# Side-chain changes in a minibinder against a Hymenobacter protein

The target is an Immunity protein 35 domain-containing protein from Hymenobacter.

Target sequence: MLTKQEARRVAQTALAVIQEMPGNADLGLVLIGPLATESDLAWVFPFNTSEYVQTGNVGAMAVGVGPILVNRATGVPFVAPPMPLEHLLAQYAASNGEPYNWF

Starting binder sequence: SFLQKKFELPKFYLEAYKDLNGKYGVLIVFKEEPSEKQKEKIKKIVEKEVGNPENYKLFFEGKQVYIMLSPNINEEKHKKLVEALKEFSEQ

Here is the predicted structure of the unmutated complex.
């Protein structure tokens, strides 16, 4: 089982990949450390732009992504869909803790 | 890359987006938690503009409304949905 610190390192690497995607260079994406939580199958790492996290300015908010999940057993990361946490975790469990496509 | 258009409107903040998998969506963030009447209005707008419920998912959580569209929904319908939601906010 991964520790929170091990899982956080995995999530940081996944976030760096998102940050390097075309069109994302100016977003300044950060994990929101205080909101990181443990669930049955995964560590959950919410993230957004540094500006949104620091100021609450909704205009700076990145959308179209959910939190980064890191499977507690395998360490496989998954950028979850942009839906409420309870729903995305239920679908993750139905997928046996594997990344999934919804629809 | 994310395709995002951001609107600061009277009742809520609205962001129209295209997700990492190319699917369109809308995030609404109300200034105050939406009333049941406001939630029902949004449900009716989505039903009218998108149609078949199998083509969207709609979630309400706190001040947030998540509108997620299936791959079958094109940019034109996404824009029409966004315009209808903007009109609602201005009423």
């Amino acid at each position: 089982m991964l520790t929170k610190q091990e899982a956080r390192r995995v999530a940081q690497t996944a976030l760096a990949v998102i940050q390097e995607m075309p069109g994302n260079a100016d977003l300044g994406l950060v994990l929101i450390g205080p909101l990181a939580t443990e669930s049955d199958l995964a560590w959950v790492f919410p993230f957004n732009t540094s500006e949104y996290v620091q100021t609450g300015n909704v205009g700076a908010m990145a959308v179209g992504v959910g939190p980064i999940l890191v499977n507690r057993a395998t360490g496989v990361p998954f950028v979850a869909p942009p839906m409420p946490l309870e729903h995305l975790l239920a679908q993750y469990a139905a997928s046996n803790g594997e990344p999934y496509n919804w629809f | 890359s994310f395709l995002q258009k951001k609107f600061e409107l009277p009742k809520f903040y609205l962001e129209a987006y295209k997700d990492l998998n190319g699917k369109y969506g809308v995030l609404i963030v109300f200034k105050e938690e939406p009333s049941e009447k406001q939630k029902e209005k949004i449900k009716k707008i989505v039903e009218k503009e998108v149609g078949n419920p199998e083509n969207y998912k709609l979630f309400f959580e706190g001040k947030q409304v998540y509108i997620m569209l299936s791959p079958n929904i094109n940019e034109e319908k996404h824009k029409k949905l966004v315009e209808a939601l903007k009109e609602f906010s201005e009423q």

All structures and outcomes below are computed predictions, plausible but untested by experiment.

## 1. Positions 13, 66 and 68

Together, p.Tyr13Ile, p.Tyr66Val and p.Met68Val are predicted to be severely damaging. In the starting binder, Tyr13 rests on target Val58 and Gly59, while Tyr66 and Met68, on the fifth strand, cover the target's Pro81–Pro84 loop. Met68 also reaches target Trp102. The variant has no reliable bound pose. Shorter, β-branched side chains may fail to reach these surfaces, though no single change can be blamed. The starting binder remains the working design.

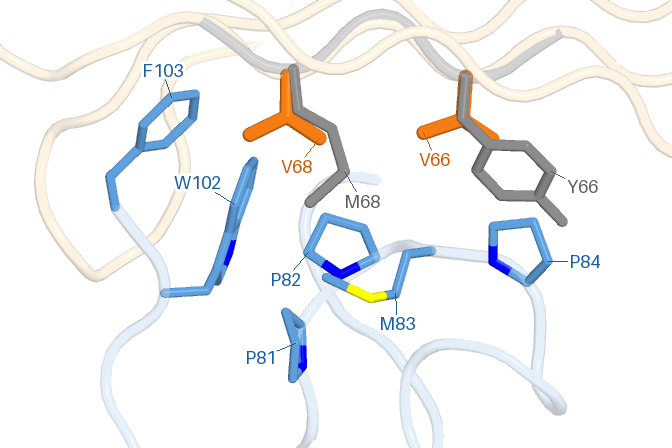
The p.Met68Val and p.Tyr66Val changes, laid onto the earlier pose near target Pro81–Pro84, Trp102 and Phe103, with old side chains gray, new ones orange and target residues blue. Throughout, dashed lines are the polar contacts of just the one model drawn; the text goes by what most predictions agree on, which may be fewer bonds.

## 2. Position 61

The change p.Glu61Tyr is predicted to be damaging and is discarded. Binder Glu61, on the fourth strand, lies against target Pro84. Aromatic rings often stack well on proline, yet with tyrosine the binder cannot be placed with confidence. The site may favor a flexible, charged side chain.

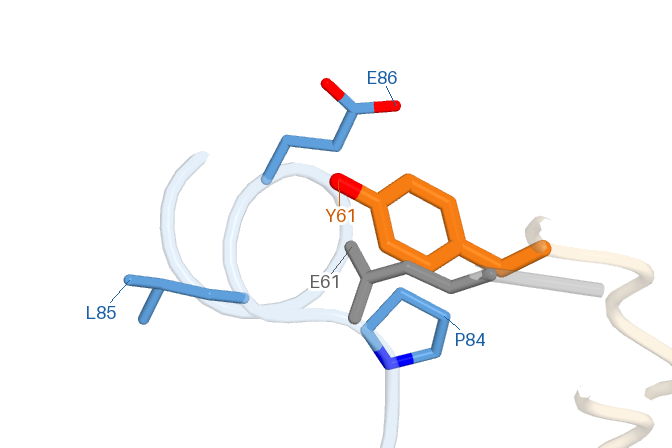
The p.Glu61Tyr change beside target Pro84, Leu85 and Glu86.

## 3. Position 4

With p.Gln4Asn, the prediction is a tolerated change with no gain. Binder Gln4, on the first strand, touches target Val63 and hydrogen-bonds to its backbone. Asparagine, one methylene shorter, loses the bond and only grazes the valine, so the bond appears dispensable. Gln4 stays.

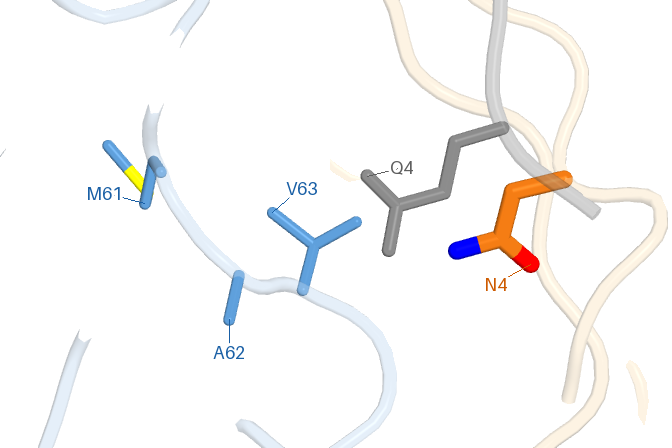
The p.Gln4Asn change beside target Met61, Ala62 and Val63.

## 4. Position 77

The change p.Lys77Gln is predicted to be advantageous and enters the working design. Neither side chain at this position in the binder's second helix makes lasting contact with the target. Elsewhere, binder Gln4 loses its bond to target Val63, and binder Tyr13 leaves target Gly59. The contacts do not explain the gain.

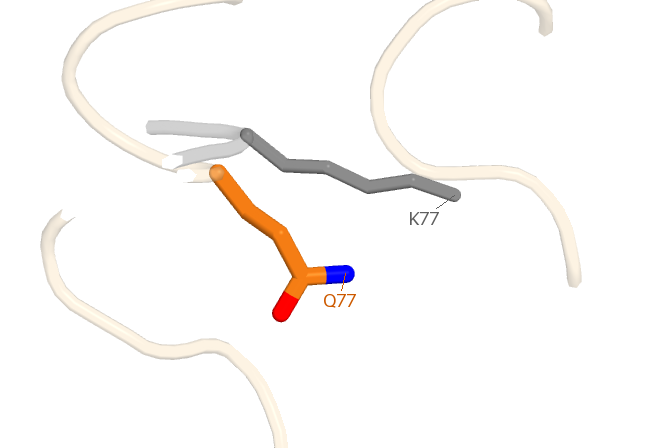
The p.Lys77Gln change, with no target residue close enough to draw.

## 5. Positions 4, 17 and 68

Severe damage is predicted for p.Gln4Arg, p.Tyr17Phe and p.Met68Phe combined. Beforehand, binder Gln4 touches target Val63, binder Tyr17 covers target Val63 and Gly64, and binder Met68 meets target Pro82, Met83 and Trp102. Afterward, no dependable pose emerges. A rigid ring may fit poorly where methionine can bend, but the added charge or missing hydroxyl could equally be responsible. None is kept.

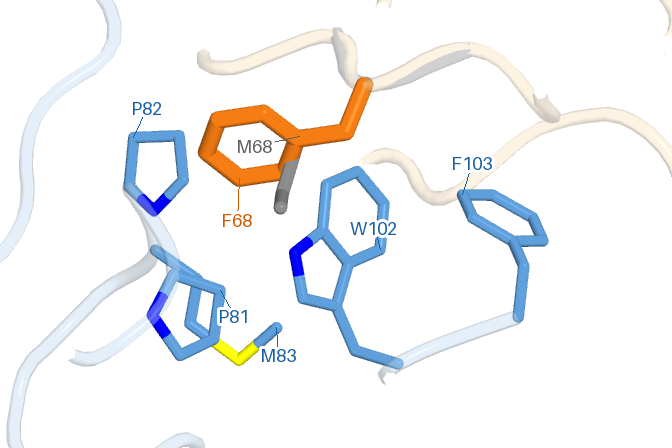
The p.Met68Phe change, laid onto the earlier pose near target Pro81–Met83, Trp102 and Phe103.

## 6. Position 61

On its own, p.Glu61Leu is predicted to be severely damaging. Binder Glu61 touches target Pro84, whereas the leucine variant has no trustworthy pose. Both leucine and tyrosine remove the carboxylate, suggesting that charge or polarity matters more here than extra nonpolar surface. The working design keeps Glu61.

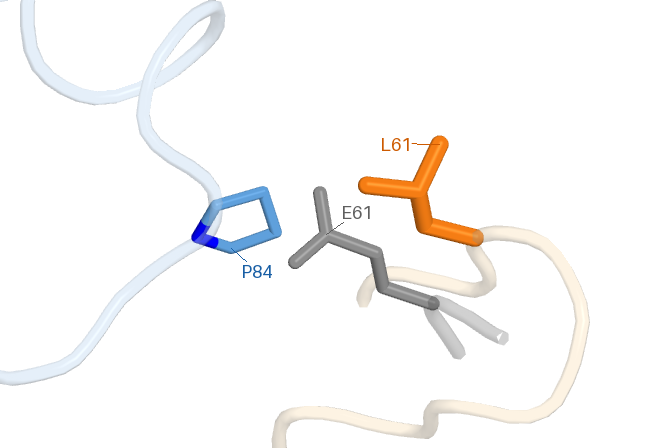
The p.Glu61Leu change beside target Pro84.

## 7. Position 15

The p.Glu15Phe variant is predicted to be advantageous and becomes the working design. Glu15, on the binder's second strand, touches only target Val63, while phenylalanine spans target Val58 and Val63. Valine side chains offer a carboxylate no polar partner, so a hydrophobic replacement probably suits them better.

The binder also shifts elsewhere. Its Gln4 regains the bond to target Val63, its Val29 meets target Val58 and its Phe2 reaches target Leu29, while its Lys23 and Lys57 leave target Trp102.

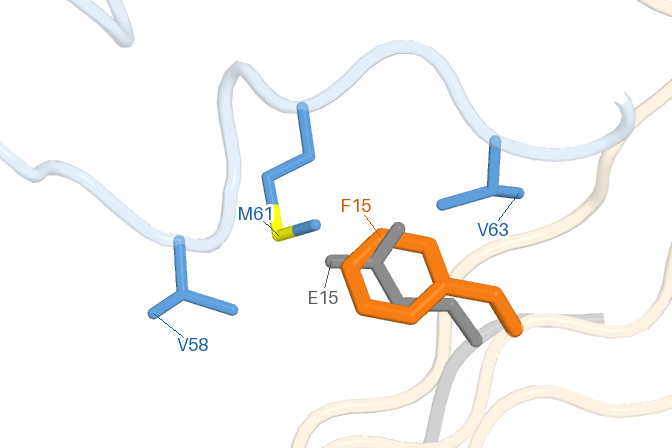
The p.Glu15Phe change beside target Val58, Met61 and Val63.

## 8. Position 70

The change p.Ser70Arg is predicted to be tolerated, without benefit, and is not adopted. Both serine and arginine in this binder loop lie against Phe103, the target's C-terminal residue. Binder Lys23 and Pro71 lose contact with that residue, so the longer side chain may simply take over from its neighbors.

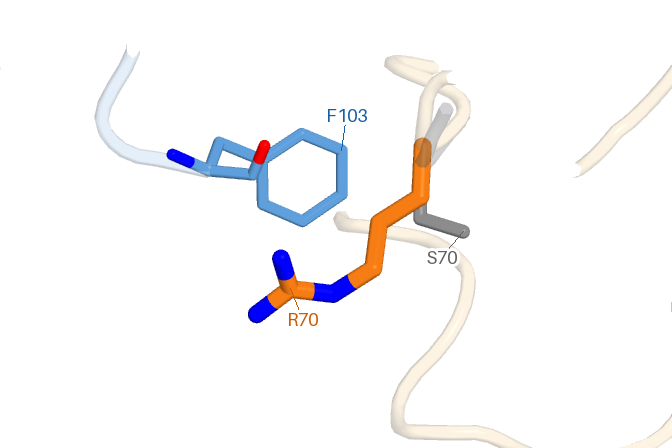
The p.Ser70Arg change beside target Phe103.

## 9. Position 1

For p.Ser1Gly, the predicted effect is neutral. The binder's N-terminal serine only brushes target Met21, Pro22 and Asn24. Glycine forms a backbone-to-backbone hydrogen bond with target Pro22, while binder Asp19 leaves target Gly64. A bond at a mobile chain end may be worth little. Ser1 stays.

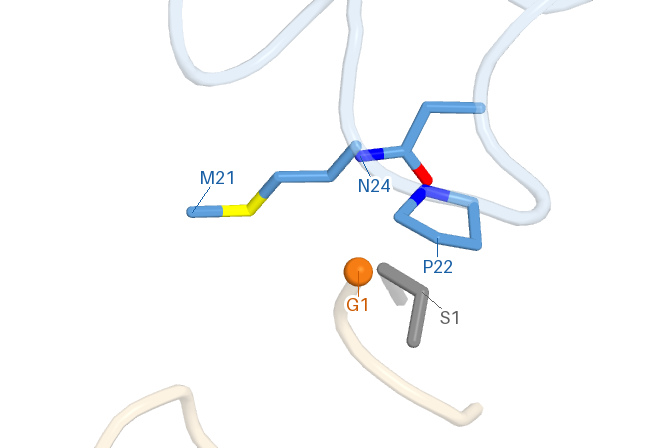
The p.Ser1Gly change beside target Met21, Pro22 and Asn24.

## 10. Position 19

The change p.Asp19Asn is predicted to be tolerated, leaving the working design as it is. Acid and amide alike rest on target Gly64 from the binder's second strand. Binder Lys23 gains a hydrogen bond to the backbone of target Trp102, and binder Lys57 gains one to target Gln91, while binder Pro71 leaves target Phe103. The new bonds bring no net benefit.

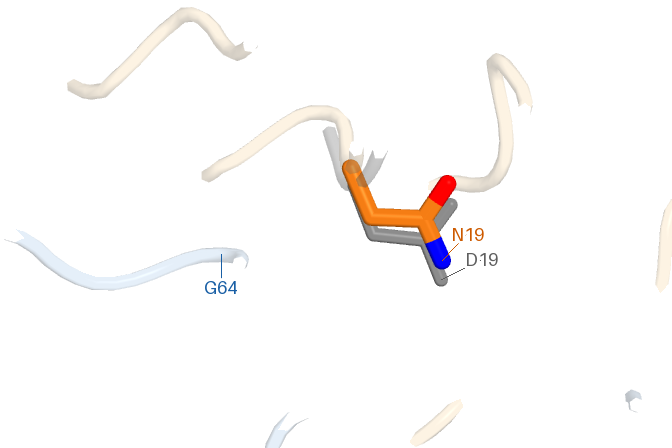
The p.Asp19Asn change beside target Gly64.

## 11. Position 4

Predicted to be tolerated but no better, p.Gln4Phe is set aside. Binder Gln4 here hydrogen-bonds to the backbone of target Met61 and Val63. Phenylalanine gives up those bonds and lies against target Ala62 and Val63. Meanwhile, binder Ser1 bonds to target Pro22, and binder Phe2 and Asp19 lose contacts. As with asparagine, position 4 seems able to do without its hydrogen bonding.

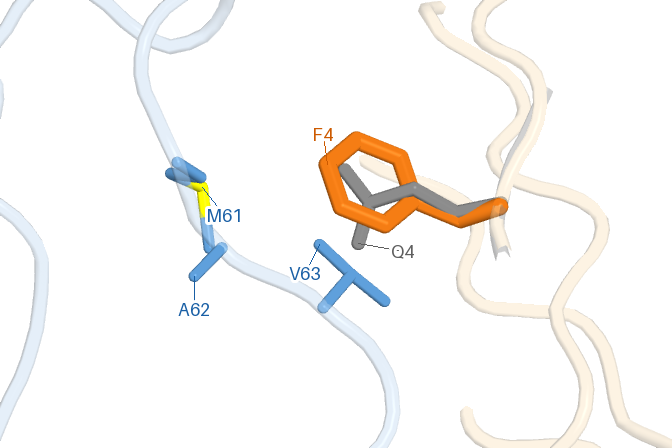
The p.Gln4Phe change beside target Met61, Ala62 and Val63.

## 12. Positions 1, 15 and 29

The combination of p.Ser1Asn, p.Phe15Asn and p.Val29Pro is predicted to be severely damaging and is dropped. Binder Asn15 keeps target Val63 but loses Val58, which binder Pro29 also fails to hold. Binder Asn1 lacks even serine's slight contact, and binder Phe2 leaves target Leu27, Leu29 and Ala62. Polarity beside the target valines is a plausible cause. So is proline, which lacks a backbone NH and may disrupt the binder's third strand.

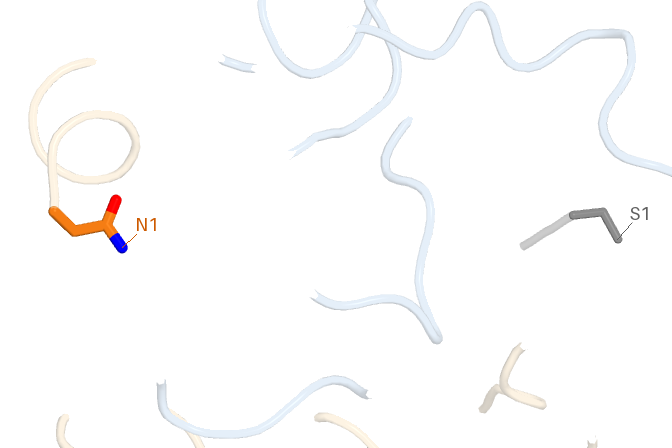
The p.Ser1Asn change, with the earlier binder laid onto the new pose and no target residue close enough to draw.

## 13. Positions 19, 69 and 70

Made together, p.Asp19Ser, p.Leu69Asp and p.Ser70Thr are predicted to be damaging. Binder position 19 trades target Gly64 for Trp102. Position 70 still meets target Phe103 and position 69 still skims it, but binder Lys57 and Pro71 lose it. Replacing a strand leucine with a charge could unsettle the binder's fold, although this variant cannot isolate that effect. The working design is unchanged.

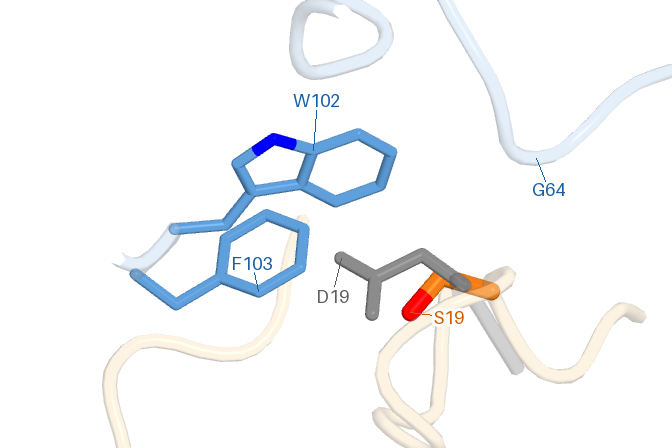
The p.Asp19Ser change near target Gly64, Trp102 and Phe103.

## 14. Position 72

No appreciable effect is predicted for p.Asn72Ser. Neither residue in this binder loop engages the target steadily, and exchanging small polar side chains there probably disturbs little. Asn72 is retained.

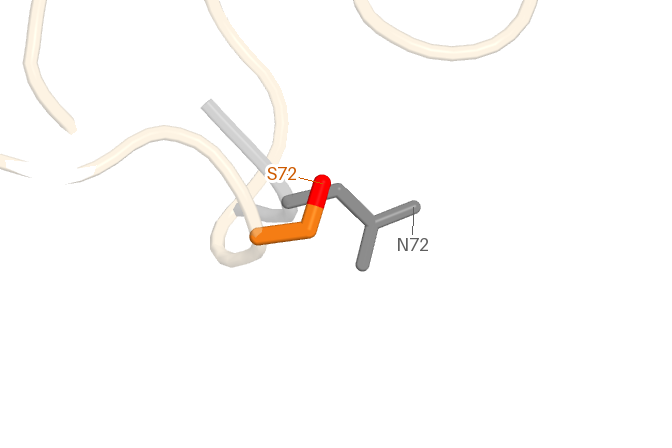
The p.Asn72Ser change, with no target residue close enough to draw.

## 15. Positions 17, 57 and 70

The variant carrying p.Tyr17Ile, p.Lys57Arg and p.Ser70Asn is predicted to be severely damaging and is not kept. Binder Tyr17 bridges separate target loops, touching Val63 and Gly64 in one and Pro82 in another. Isoleucine loses Pro82, and binder Met68 loses target Pro81. Binder positions 57 and 70 both keep target Phe103, and Arg57 adds hydrogen bonds to target Gln91 and the Trp102 backbone. Poorer coverage of the prolines may outweigh those bonds, but the changes cannot be judged separately.

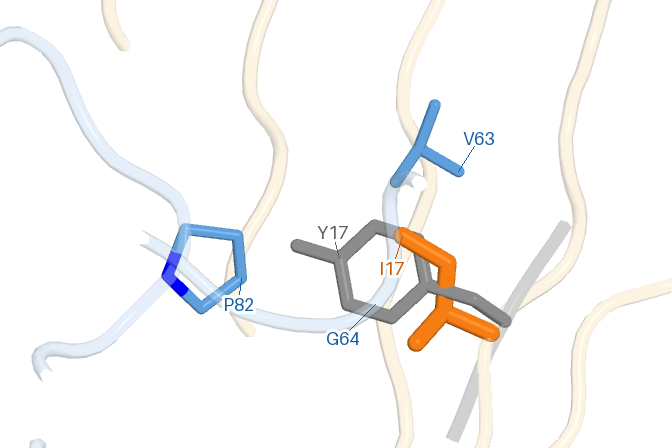
The p.Tyr17Ile change beside target Val63, Gly64 and Pro82.

## 16. Positions 15, 70 and 78

Jointly, p.Phe15Leu, p.Ser70Arg and p.His78Leu are predicted to be advantageous, and all three join the working design. Binder Leu15 gives up target Val58 but keeps a hydrophobic contact with Val63. Binder Arg70, like serine, meets target Phe103, which binder Pro71 leaves. Position 78, in the binder's second helix, stays clear of the target.

Binder Lys6 gains a hydrogen bond to the backbone of target Met61, and binder Met68 moves from target Pro81 to Pro82. Arg70 alone was neutral earlier, so the gain may come from either leucine or from the combination.

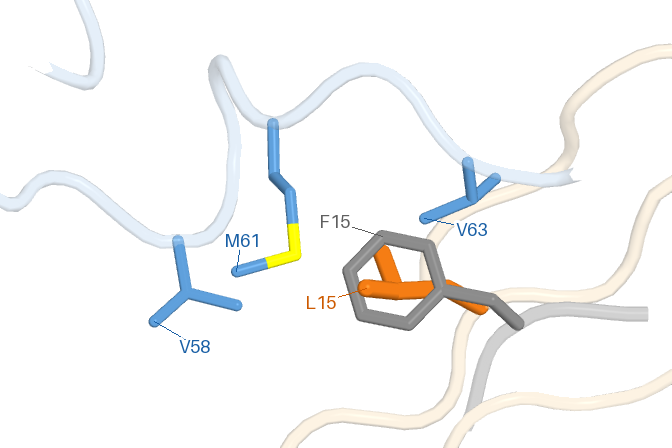
The p.Phe15Leu change beside target Val58, Met61 and Val63.

## 17. Position 19

In this setting, p.Asp19Asn is predicted to be damaging. Binder Asp19 now touches both target Gly64 and Trp102, whereas asparagine keeps only Gly64. Binder Leu27 leaves target Val63, and binder Met68 slips from target Pro82 to Pro81. The same change was tolerated in variant 10, perhaps because aspartate then had no Trp102 contact to lose. Asp19 stays.

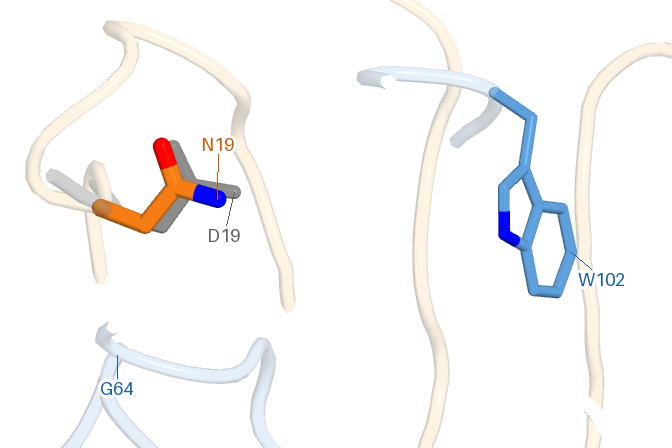
The p.Asp19Asn change near target Gly64 and Trp102.

## 18. Positions 15, 19 and 51

The prediction for p.Leu15Phe, p.Asp19Asn and p.Gly51Lys together is damaging, and none is carried forward. Binder Phe15 recovers target Val58, but binder Asn19 loses target Trp102 and hardly meets Gly64. Position 51, in a binder loop, stays off the interface. Binder Lys6 loses its bond to target Met61, and binder Met68 again trades target Pro82 for Pro81. Since Asn19 alone is damaging in this setting, the result need not count against phenylalanine.

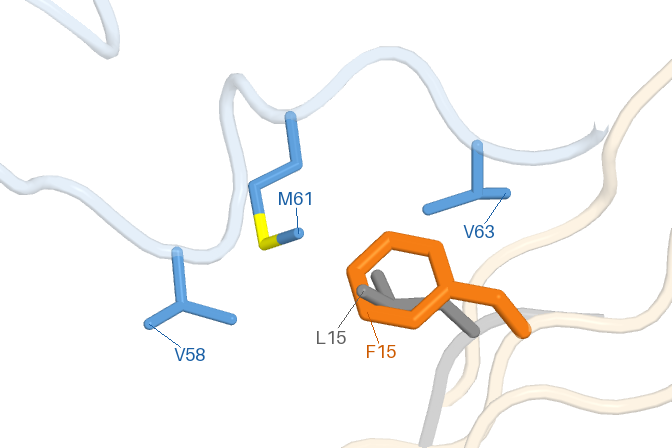
The p.Leu15Phe change beside target Val58, Met61 and Val63.

## 19. Position 1

The change p.Ser1Gly, neutral in variant 9, is now predicted to be damaging. Neither residue at the binder's N-terminus holds steady contact with the target, so the contacts leave the loss unexplained. The working design keeps Ser1.

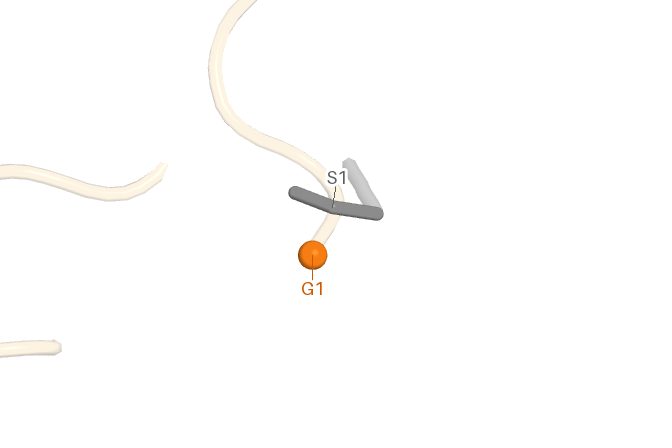
The p.Ser1Gly change, with the earlier binder laid onto the new pose and no target residue close enough to draw.

## What the target favors

The best design overall is variant 16, which differs from the starting binder by p.Glu15Leu, p.Ser70Arg, p.Lys77Gln and p.His78Leu. It is predicted to be far better than the start, with a confidently modelled interface.

Final binder sequence: SFLQKKFELPKFYLLAYKDLNGKYGVLIVFKEEPSEKQKEKIKKIVEKEVGNPENYKLFFEGKQVYIMLRPNINEEQLKKLVEALKEFSEQ

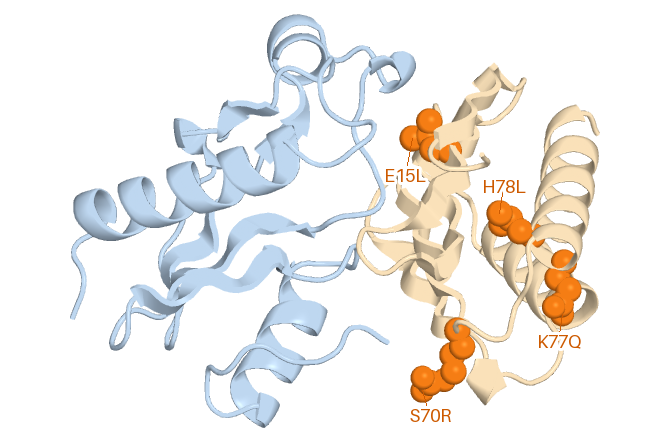
The whole final complex, with the target pale blue, the binder pale orange and side chains that differ from the start as orange spheres.

The predictions favor a binder sheet that lays nonpolar side chains over target Val58 and Val63. Binder Tyr13 and Val29 cover the former, and Leu15, Tyr17 and Leu27 the latter. Position 15 gives the clearest lesson, with phenylalanine preferred to glutamate and leucine serving in the best design. Binder Lys6 hydrogen-bonds to the nearby target backbone, while position 4 accepts glutamine, asparagine or phenylalanine.

Over the target's Pro82–Pro84 stretch, the predictions favor keeping aromatic side chains at binder positions 17, 59 and 66 and flexible methionine at 68. This evidence is indirect, since 17, 66 and 68 change only in combinations and 59 is never varied. Binder Glu61 is preferred to both leucine and tyrosine beside target Pro84.

At the target's C-terminus, binder Asp19, Leu20, Asn21 and Lys23 surround Trp102, while binder Lys57, Met68 and Arg70 meet Phe103. Aspartate is favored at 19 in the final setting, and position 70 accepts serine or arginine.

The predictions discourage hydrophobic replacements at binder position 61 and, less certainly, shortening the large contact residues or putting proline or new charges into the strands. Extra hydrogen bonds do not reliably help, and a change tolerated in one design can be damaging in the next.